Biochemist: The target is nucleoside 2-deoxyribosyltransferase from Bacillota: MKKRKIYIAAPLFNEGERAFNERIDAILRDCGHETFLPQREGGCVADLPDMIEGMPKRKYLFKLDCAHMDWCDTLLFLFDGRVPDEGACFELGYCYARGKDCIGYKTDARSFIDGYDNVMLHGAPERVLHSEEELRDFFMAEDC

The starting nanobody, numbered sequentially, is: EVQLVESGGGLVQAGGSLRLSCVASGINLSNDIIAWYRQPPGNERDWVATILLSFTGYADSVKGRFTVSRDNAKNTLYLQMNSLEPEDTATYYCWDNDNDIWGQGTLVTVSS

A model of the two together, with the target as the first chain:
């Protein structure tokens, strides 16, 4: 099994979404992968100093996320949440353009039009997984 | 006239060390996301290391052996490569992510 470096791109608007993201992160780590989960690394932005190493904190955090997207070989885009996350959509586009493996995860039965989500979000991932069983099977099946 | 120029490549025996340099002109590297990539013969470019201010990240294959650093006064990025292995043989490139600019590359050959 080849160890992946996975950027988890997900909504984090509420406790439910953050807890869901932590569960997905734990599954990926249990499969033997290294992960970057922005909510774990960024904490509460309001508690950070206004300047970090001479850079405004929000600019610093944006660039740090970009550095982790360079680091990753895989972006996992979580559709589930109240709405798709604006930041996650940017991260999906960034990783798609950089040739990373883009994988979607969606258990929410809702769809936008004709049983599909927005064409940009549906088209960028090579594959969309729909259950924890599929998630484990996909990320454990790297041994060939 | 924006460019990145790598240097310091060459032939080295396994277990040896090299220090690569990437000198920028026409741009200031101080706050940019800068990375080292390498392209082994007949393969695609692989990410090696990234630096942003004090943050550094490394590919698993080089962690503990390679160190990326920056000298802002010289507008220069370095890659210190220790305990070199034949598998480290590649052309090494520096890349400014912020400006999407690549250097020309410097060849590193590690003999057994």
């Amino acid at each position: 099994m080849k160890k992946r470096k996975i950027y988890i791109a997900a909504p984090l608007f509420n406790e439910g979404e953050r807890a869901f993201n932590e569960r997905i992160d734990a599954i990926l780590r249990d499969c033997g992968h290294e992960t970057f989960l922005p909510q774990r690394e960024g904490g509460c932005v309001a508690d950070l100093p206004d300047m970090i190493e001479g850079m405004p904190k929000r600019k610093y955090l944006f660039k740090l996320d970009c550095a982790h997207m360079d680091w990753c070989d895989t972006l996992l885009f979580l559709f589930d949440g109240r709405v798709p996350d604006e930041g996650a959509c940017f991260e999906l586009g960034y990783c798609y353009a950089r040739g990373k493996d883009c994988i979607g995860y969606k258990t929410d039965a809702r769809s936008f039009i004709d049983g599909y989500d927005n064409v940009m979000l549906h088209g960028a991932p090579e594959r969309v997984l729909h259950s924890e069983e599929e998630l484990r099977d996909f990320f454990m099946a790297e041994d060939c | 006239e924006v460019q990145l120029v790598e240097s310091g490549g060459g032939l080295v025996q396994a277990g040896g060390s090299l220090r690569l340099s990437c000198v920028a002109s026409g741009i200031n590297l101080s706050n940019d996301i800068i990375a080292w990539y390498r392209q082994p013969p007949g393969n695609e470019r692989d990410w090696v290391a990234t630096i942003l201010l004090s943050f550094t990240g490394y590919a698993d294959s080089v962690k503990g052996r390679f160190t990326v650093s920056r000298d802002n006064a010289k507008n220069t990025l370095y890659l210190q490569m220790n305990s070199l292995e034949p598998e480290d043989t590649a052309t090494y490139y520096c890349w400014d992510n912020d400006n999407d600019i690549w250097g020309q590359g410097t060849l590193v050959t590690v003999s057994s």

Structural biologist: Every structure and effect on binding here comes from computation, not experiment.

Biochemist: Is the L52D mutant a weaker or stronger partner for the target?

Structural biologist: Far weaker, by prediction, so it is dropped. The binder's Leu52, in CDR2, rests against the target's Lys63 and Leu64. With aspartate, no reliable complex emerges, probably because burying a charge there is costly.

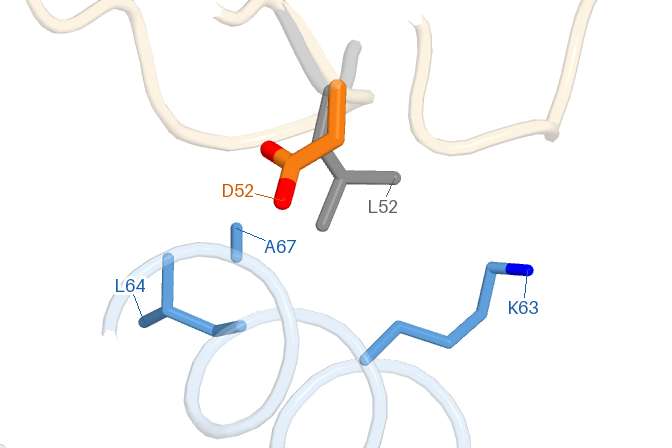
L52D overlaid on the starting pose near target Lys63, Leu64 and Ala67, with the old side chain gray, the new orange and target residues blue. Here and below, any dashes link polar atoms that lie close in one sampled model; a bond that most other predictions lack is treated as absent in the text.

Biochemist: Can N31Y+L52D+S54I out-bind the running best, still the starting design?

Structural biologist: No, it is predicted to fall far short, with no dependable pose. Isoleucine cannot replace the side-chain hydrogen bond from the binder's Ser54 to target Glu53. But L52D alone does comparable damage, so the other changes cannot be judged.

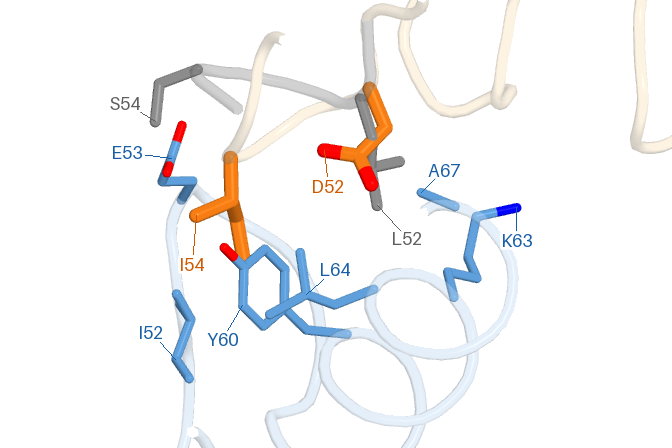
S54I and L52D overlaid on the starting pose near target Glu53, Lys63 and Leu64.

Biochemist: In short, what is the expected effect of L53P?

Structural biologist: It is expected to diminish binding sharply. The binder's Leu53 lies against target Glu53, Met55 and Tyr60. Proline yields no trustworthy pose; it may both shrink that contact and distort CDR2.

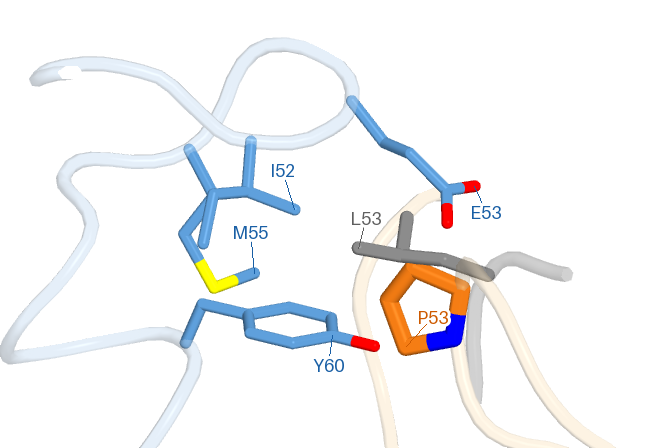
L53P overlaid on the starting pose near target Glu53, Met55 and Tyr60.

Biochemist: Is binding enhanced by L29I+N31E+F55W?

Structural biologist: Yes, enhanced in the model, making this the running best. In CDR1, Glu31 keeps asparagine's contacts with target Met55 and Lys63 and adds a salt bridge to Lys59. The binder's Trp55 covers target Leu64 and His68, as phenylalanine did, but leaves Ala67. Binder position 29 makes no consistent contact either way. Elsewhere, the binder's Leu52 reaches target Tyr60, and its Asp60 pairs with target Lys3. No single change can take the credit.

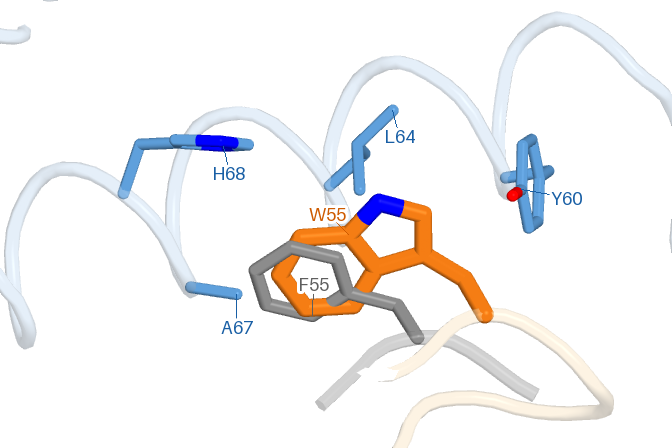
F55W beside target Leu64, Ala67 and His68.

Biochemist: Which direction does binding move with D32N+L53I+D100R?

Structural biologist: Nowhere; the prediction stays flat, and the running best stands. The binder's Ile53 keeps target Glu53 and Met55 but loses Tyr60. Its position 32 still only grazes target Lys63, while position 100 loses a faint touch on Arg98. New contacts with target Asp70 and Trp71 may offset the lost salt bridges to Lys59 and Lys3.

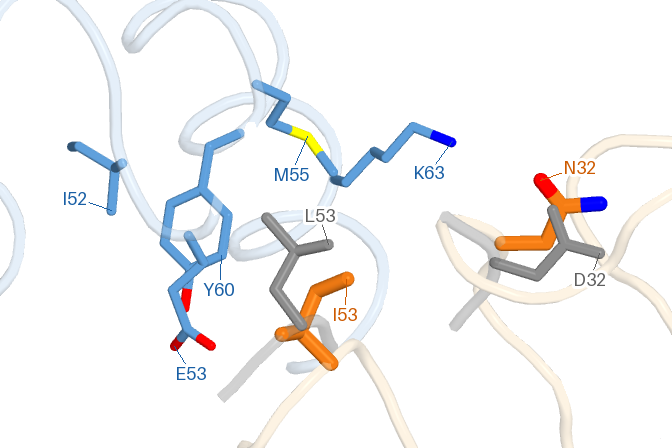
L53I and D32N near target Glu53, Met55, Tyr60 and Lys63.

Biochemist: Does W55I make a weaker or stronger partner?

Structural biologist: Weaker, the model suggests. The binder's Ile55 touches target Tyr60 instead of Leu64 and His68, and its Leu52 and Asp60 lose their recently gained contacts. A broad aromatic ring seems to suit this helical surface better than a small branched chain.

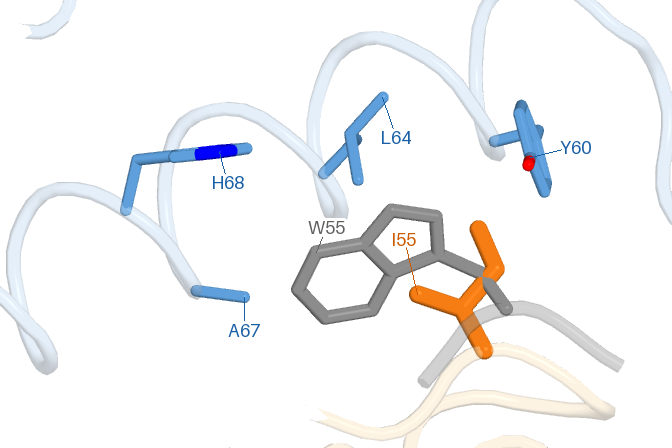
W55I near target Tyr60, Leu64 and His68.

Biochemist: Can L53I+S54P+N97Y out-bind the running best?

Structural biologist: No, its computed binding falls far short, without a credible pose. The binder's Ser54 normally hydrogen-bonds to target Glu53, and Asn97, in CDR3, to target Asp70 and Tyr94. L53I was tolerated in another combination, so suspicion falls on proline or the bulky tyrosine disrupting those bonds.

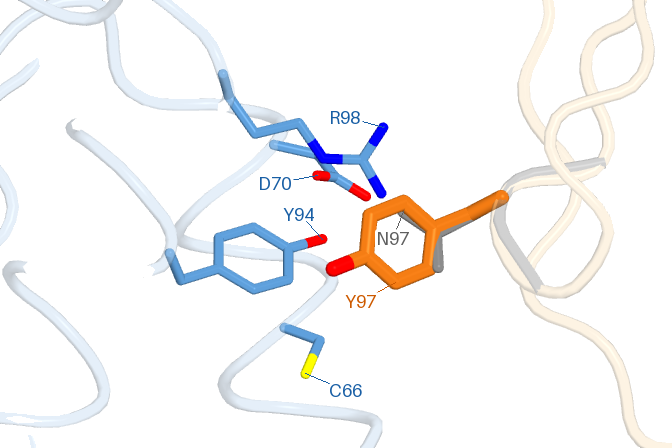
N97Y overlaid on the earlier pose near target Asp70, Tyr94 and Arg98.

Biochemist: What should I expect from D32Q?

Structural biologist: It is expected to have no real effect, and is not kept. Like aspartate, the binder's glutamine merely brushes target Lys63, so the charge here seems to matter little.

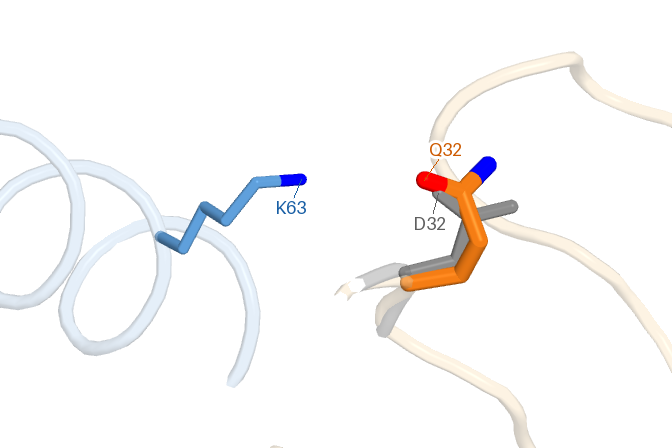
D32Q beside target Lys63.

Biochemist: Is binding enhanced by L52R?

Structural biologist: No, it is predicted to be greatly diminished, and no convincing complex forms. The binder's Leu52 nestles among target Tyr60, Lys63 and Leu64. With either charge faring badly, this site appears to need a nonpolar side chain.

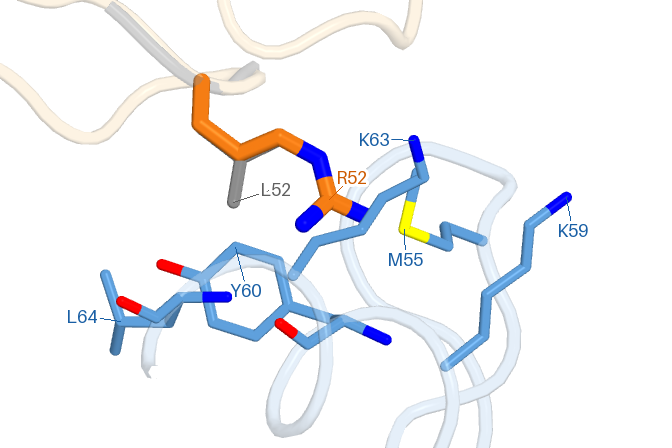
L52R overlaid on the earlier pose near target Tyr60, Lys63 and Leu64.

Biochemist: Which way does binding move with D100Y?

Structural biologist: It stays level in the model, so the running best remains. The binder's Asp100 only skims target Arg98, and tyrosine finds no lasting partner. The binder's Asn97 also loses its bond to target Asp70, at no evident cost.

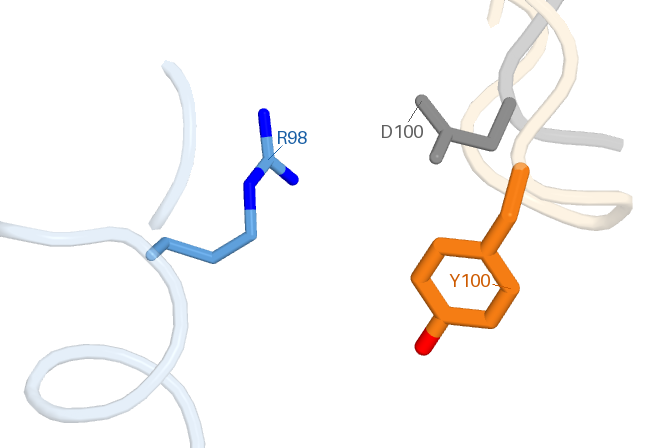
D100Y near target Arg98.

Biochemist: Is D32P+I33R+N97R a weaker or stronger partner?

Structural biologist: Much weaker, by prediction, with no reliable pose. The binder's Ile33 sits on target Lys63, Cys66 and Ala67, and its Asn97 lies near target Arg98. Arginines could bring crowding and repulsion to both sites, while proline could bend CDR1; these possibilities cannot be separated.

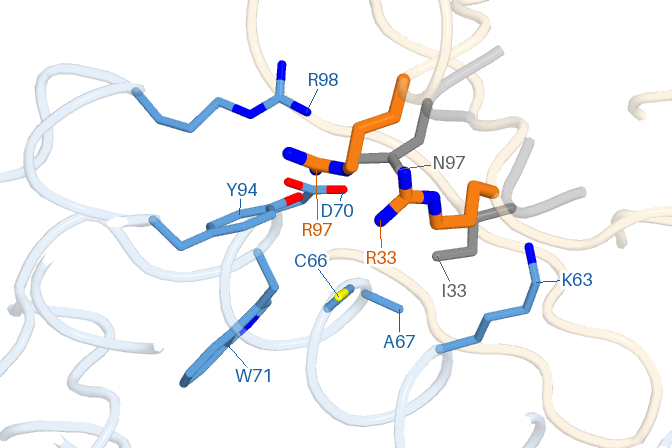
N97R and I33R overlaid on the earlier pose near target Lys63, Ala67, Asp70 and Arg98.

Biochemist: Can L53R out-bind the running best?

Structural biologist: No, the model has it tying, so leucine stays. The binder's Arg53 preserves the packing against target Glu53, Met55 and Tyr60, presumably through its long hydrocarbon stem, and hydrogen-bonds to that glutamate's backbone. Losses elsewhere, including the binder's Asp60 salt bridge and Ser54 backbone bond, may cancel the gain.

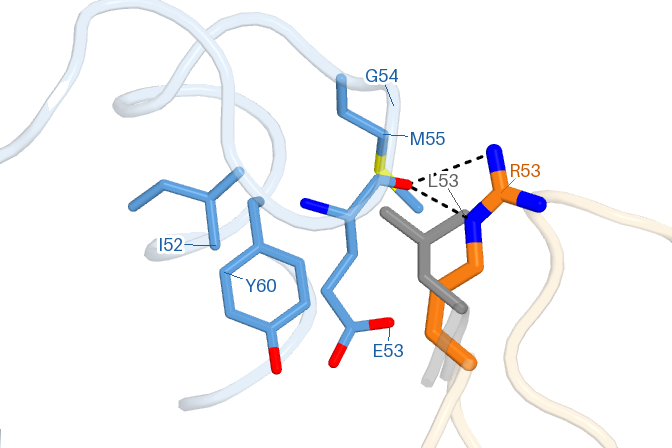
L53R beside target Glu53, Met55 and Tyr60.

Biochemist: Briefly, what is the expected effect of D32G+T50L+S54N?

Structural biologist: It is expected to diminish binding. The binder's Leu50 packs against target Ala67 and Trp71, where threonine hardly reached Ala67, and Gly32 still grazes target Lys63. But the binder's Asn54 keeps only one of serine's hydrogen bonds to target Glu53, and its Glu31 loses Met55, Lys59 and Lys63. Those losses plausibly outweigh the extra packing, though which change causes the Glu31 shift is unclear.

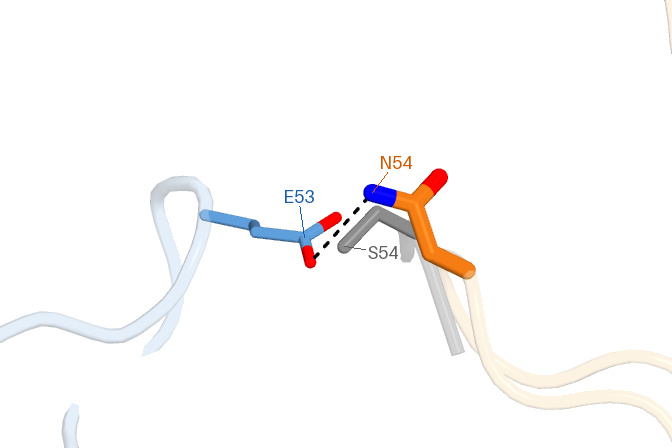
S54N beside target Glu53.

Biochemist: Is binding enhanced by G57K?

Structural biologist: Yes, enhanced by prediction, and this becomes the running best. The binder's Gly57, in CDR2, had no stable contact. Lysine lays its stem against target His68 and Trp71 and forms a salt bridge with Glu34, apparently satisfying both the rings and the acid.

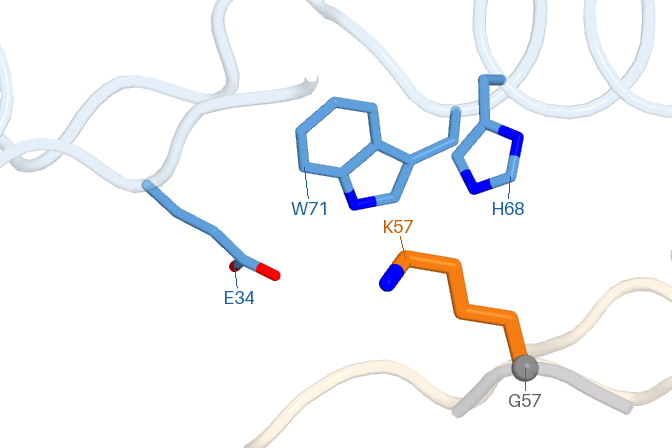
G57K beside target Glu34, His68 and Trp71.

Biochemist: Which direction does binding move with N97S?

Structural biologist: Upward in the model, so serine is carried forward. The binder's Ser97 keeps asparagine's hydrogen bonds to target Asp70 and Tyr94 and adds side-chain and backbone bonds with Arg98. The compact hydroxyl probably fits this polar cluster more closely.

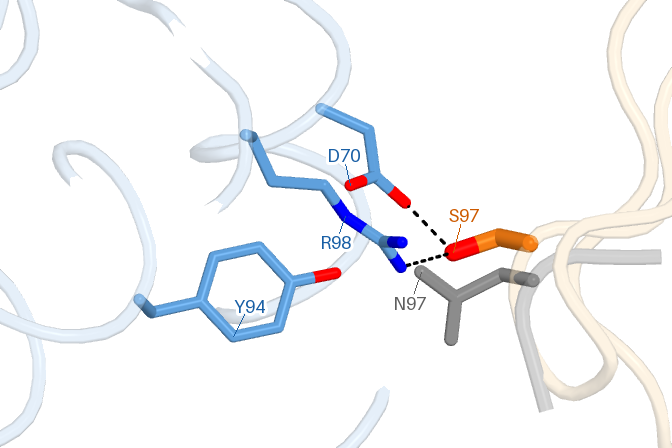
N97S beside target Asp70, Tyr94 and Arg98.

Biochemist: Is L53Y+W95F+S97G a weaker or stronger partner?

Structural biologist: Weaker, the prediction says. The binder's Tyr53 keeps leucine's partners, but Phe95 scarcely reaches target Arg98, whereas tryptophan covered it and Asp70. The binder's Gly97 retains only the backbone bond to Arg98, and its Glu31 loses target Met55 and Lys59. The thinner CDR3 contact is a likely cause, though no change is isolated.

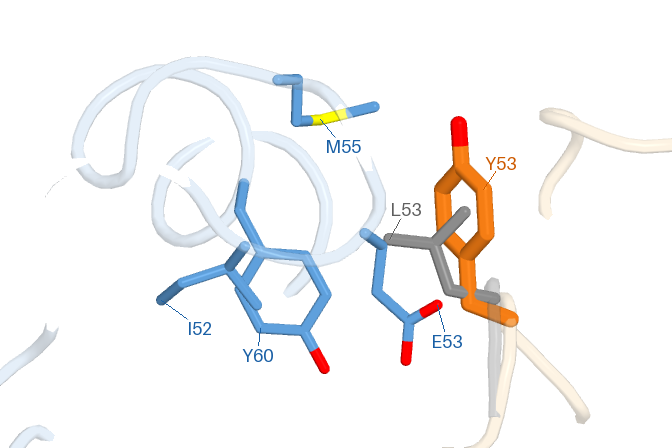
L53Y beside target Glu53, Met55 and Tyr60.

Biochemist: Which design is best overall?

Structural biologist: The one carrying L29I+N31E+F55W+G57K+N97S, predicted to bind far better than the start, with a confidently modelled interface: EVQLVESGGGLVQAGGSLRLSCVASGINISEDIIAWYRQPPGNERDWVATILLSWTKYADSVKGRFTVSRDNAKNTLYLQMNSLEPEDTATYYCWDSDNDIWGQGTLVTVSS

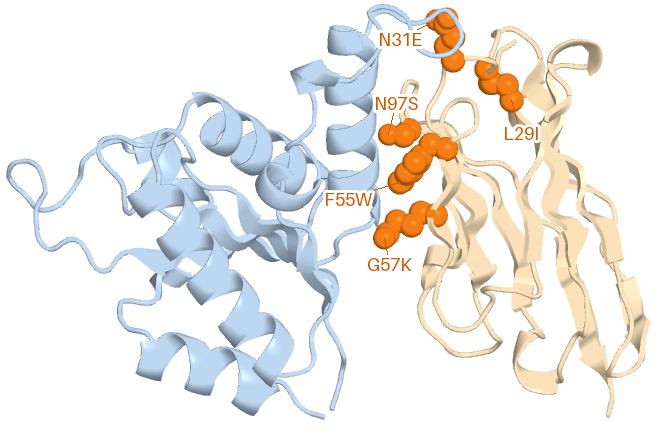
The final complex, with the target pale blue, the binder pale orange and side chains that differ from the start as orange spheres.

Biochemist: What does this target want from a binder?

Structural biologist: The predictions favor nonpolar packing along the target helix from Tyr60 to Trp71, supplied by the binder's Ile33, Trp47, Leu52 and an aromatic at 55. Around that, they favor matched charges: binder Glu31 with target Lys59, Lys57 with Glu34, Asp60 with Lys3, and Asp98 with Lys63. Small hydroxyls suit binder position 54, facing target Glu53, and position 97, facing Asp70, Tyr94 and Arg98, with the binder's Trp95 packing alongside.

Binder position 53 accepts leucine or arginine, while 32 and 100 seem to offer little. The predictions argue against charge at 52, proline at 53 and isoleucine at 55, and, less certainly because other changes came along, against proline at 54, arginine at 33 and bulky residues at 97.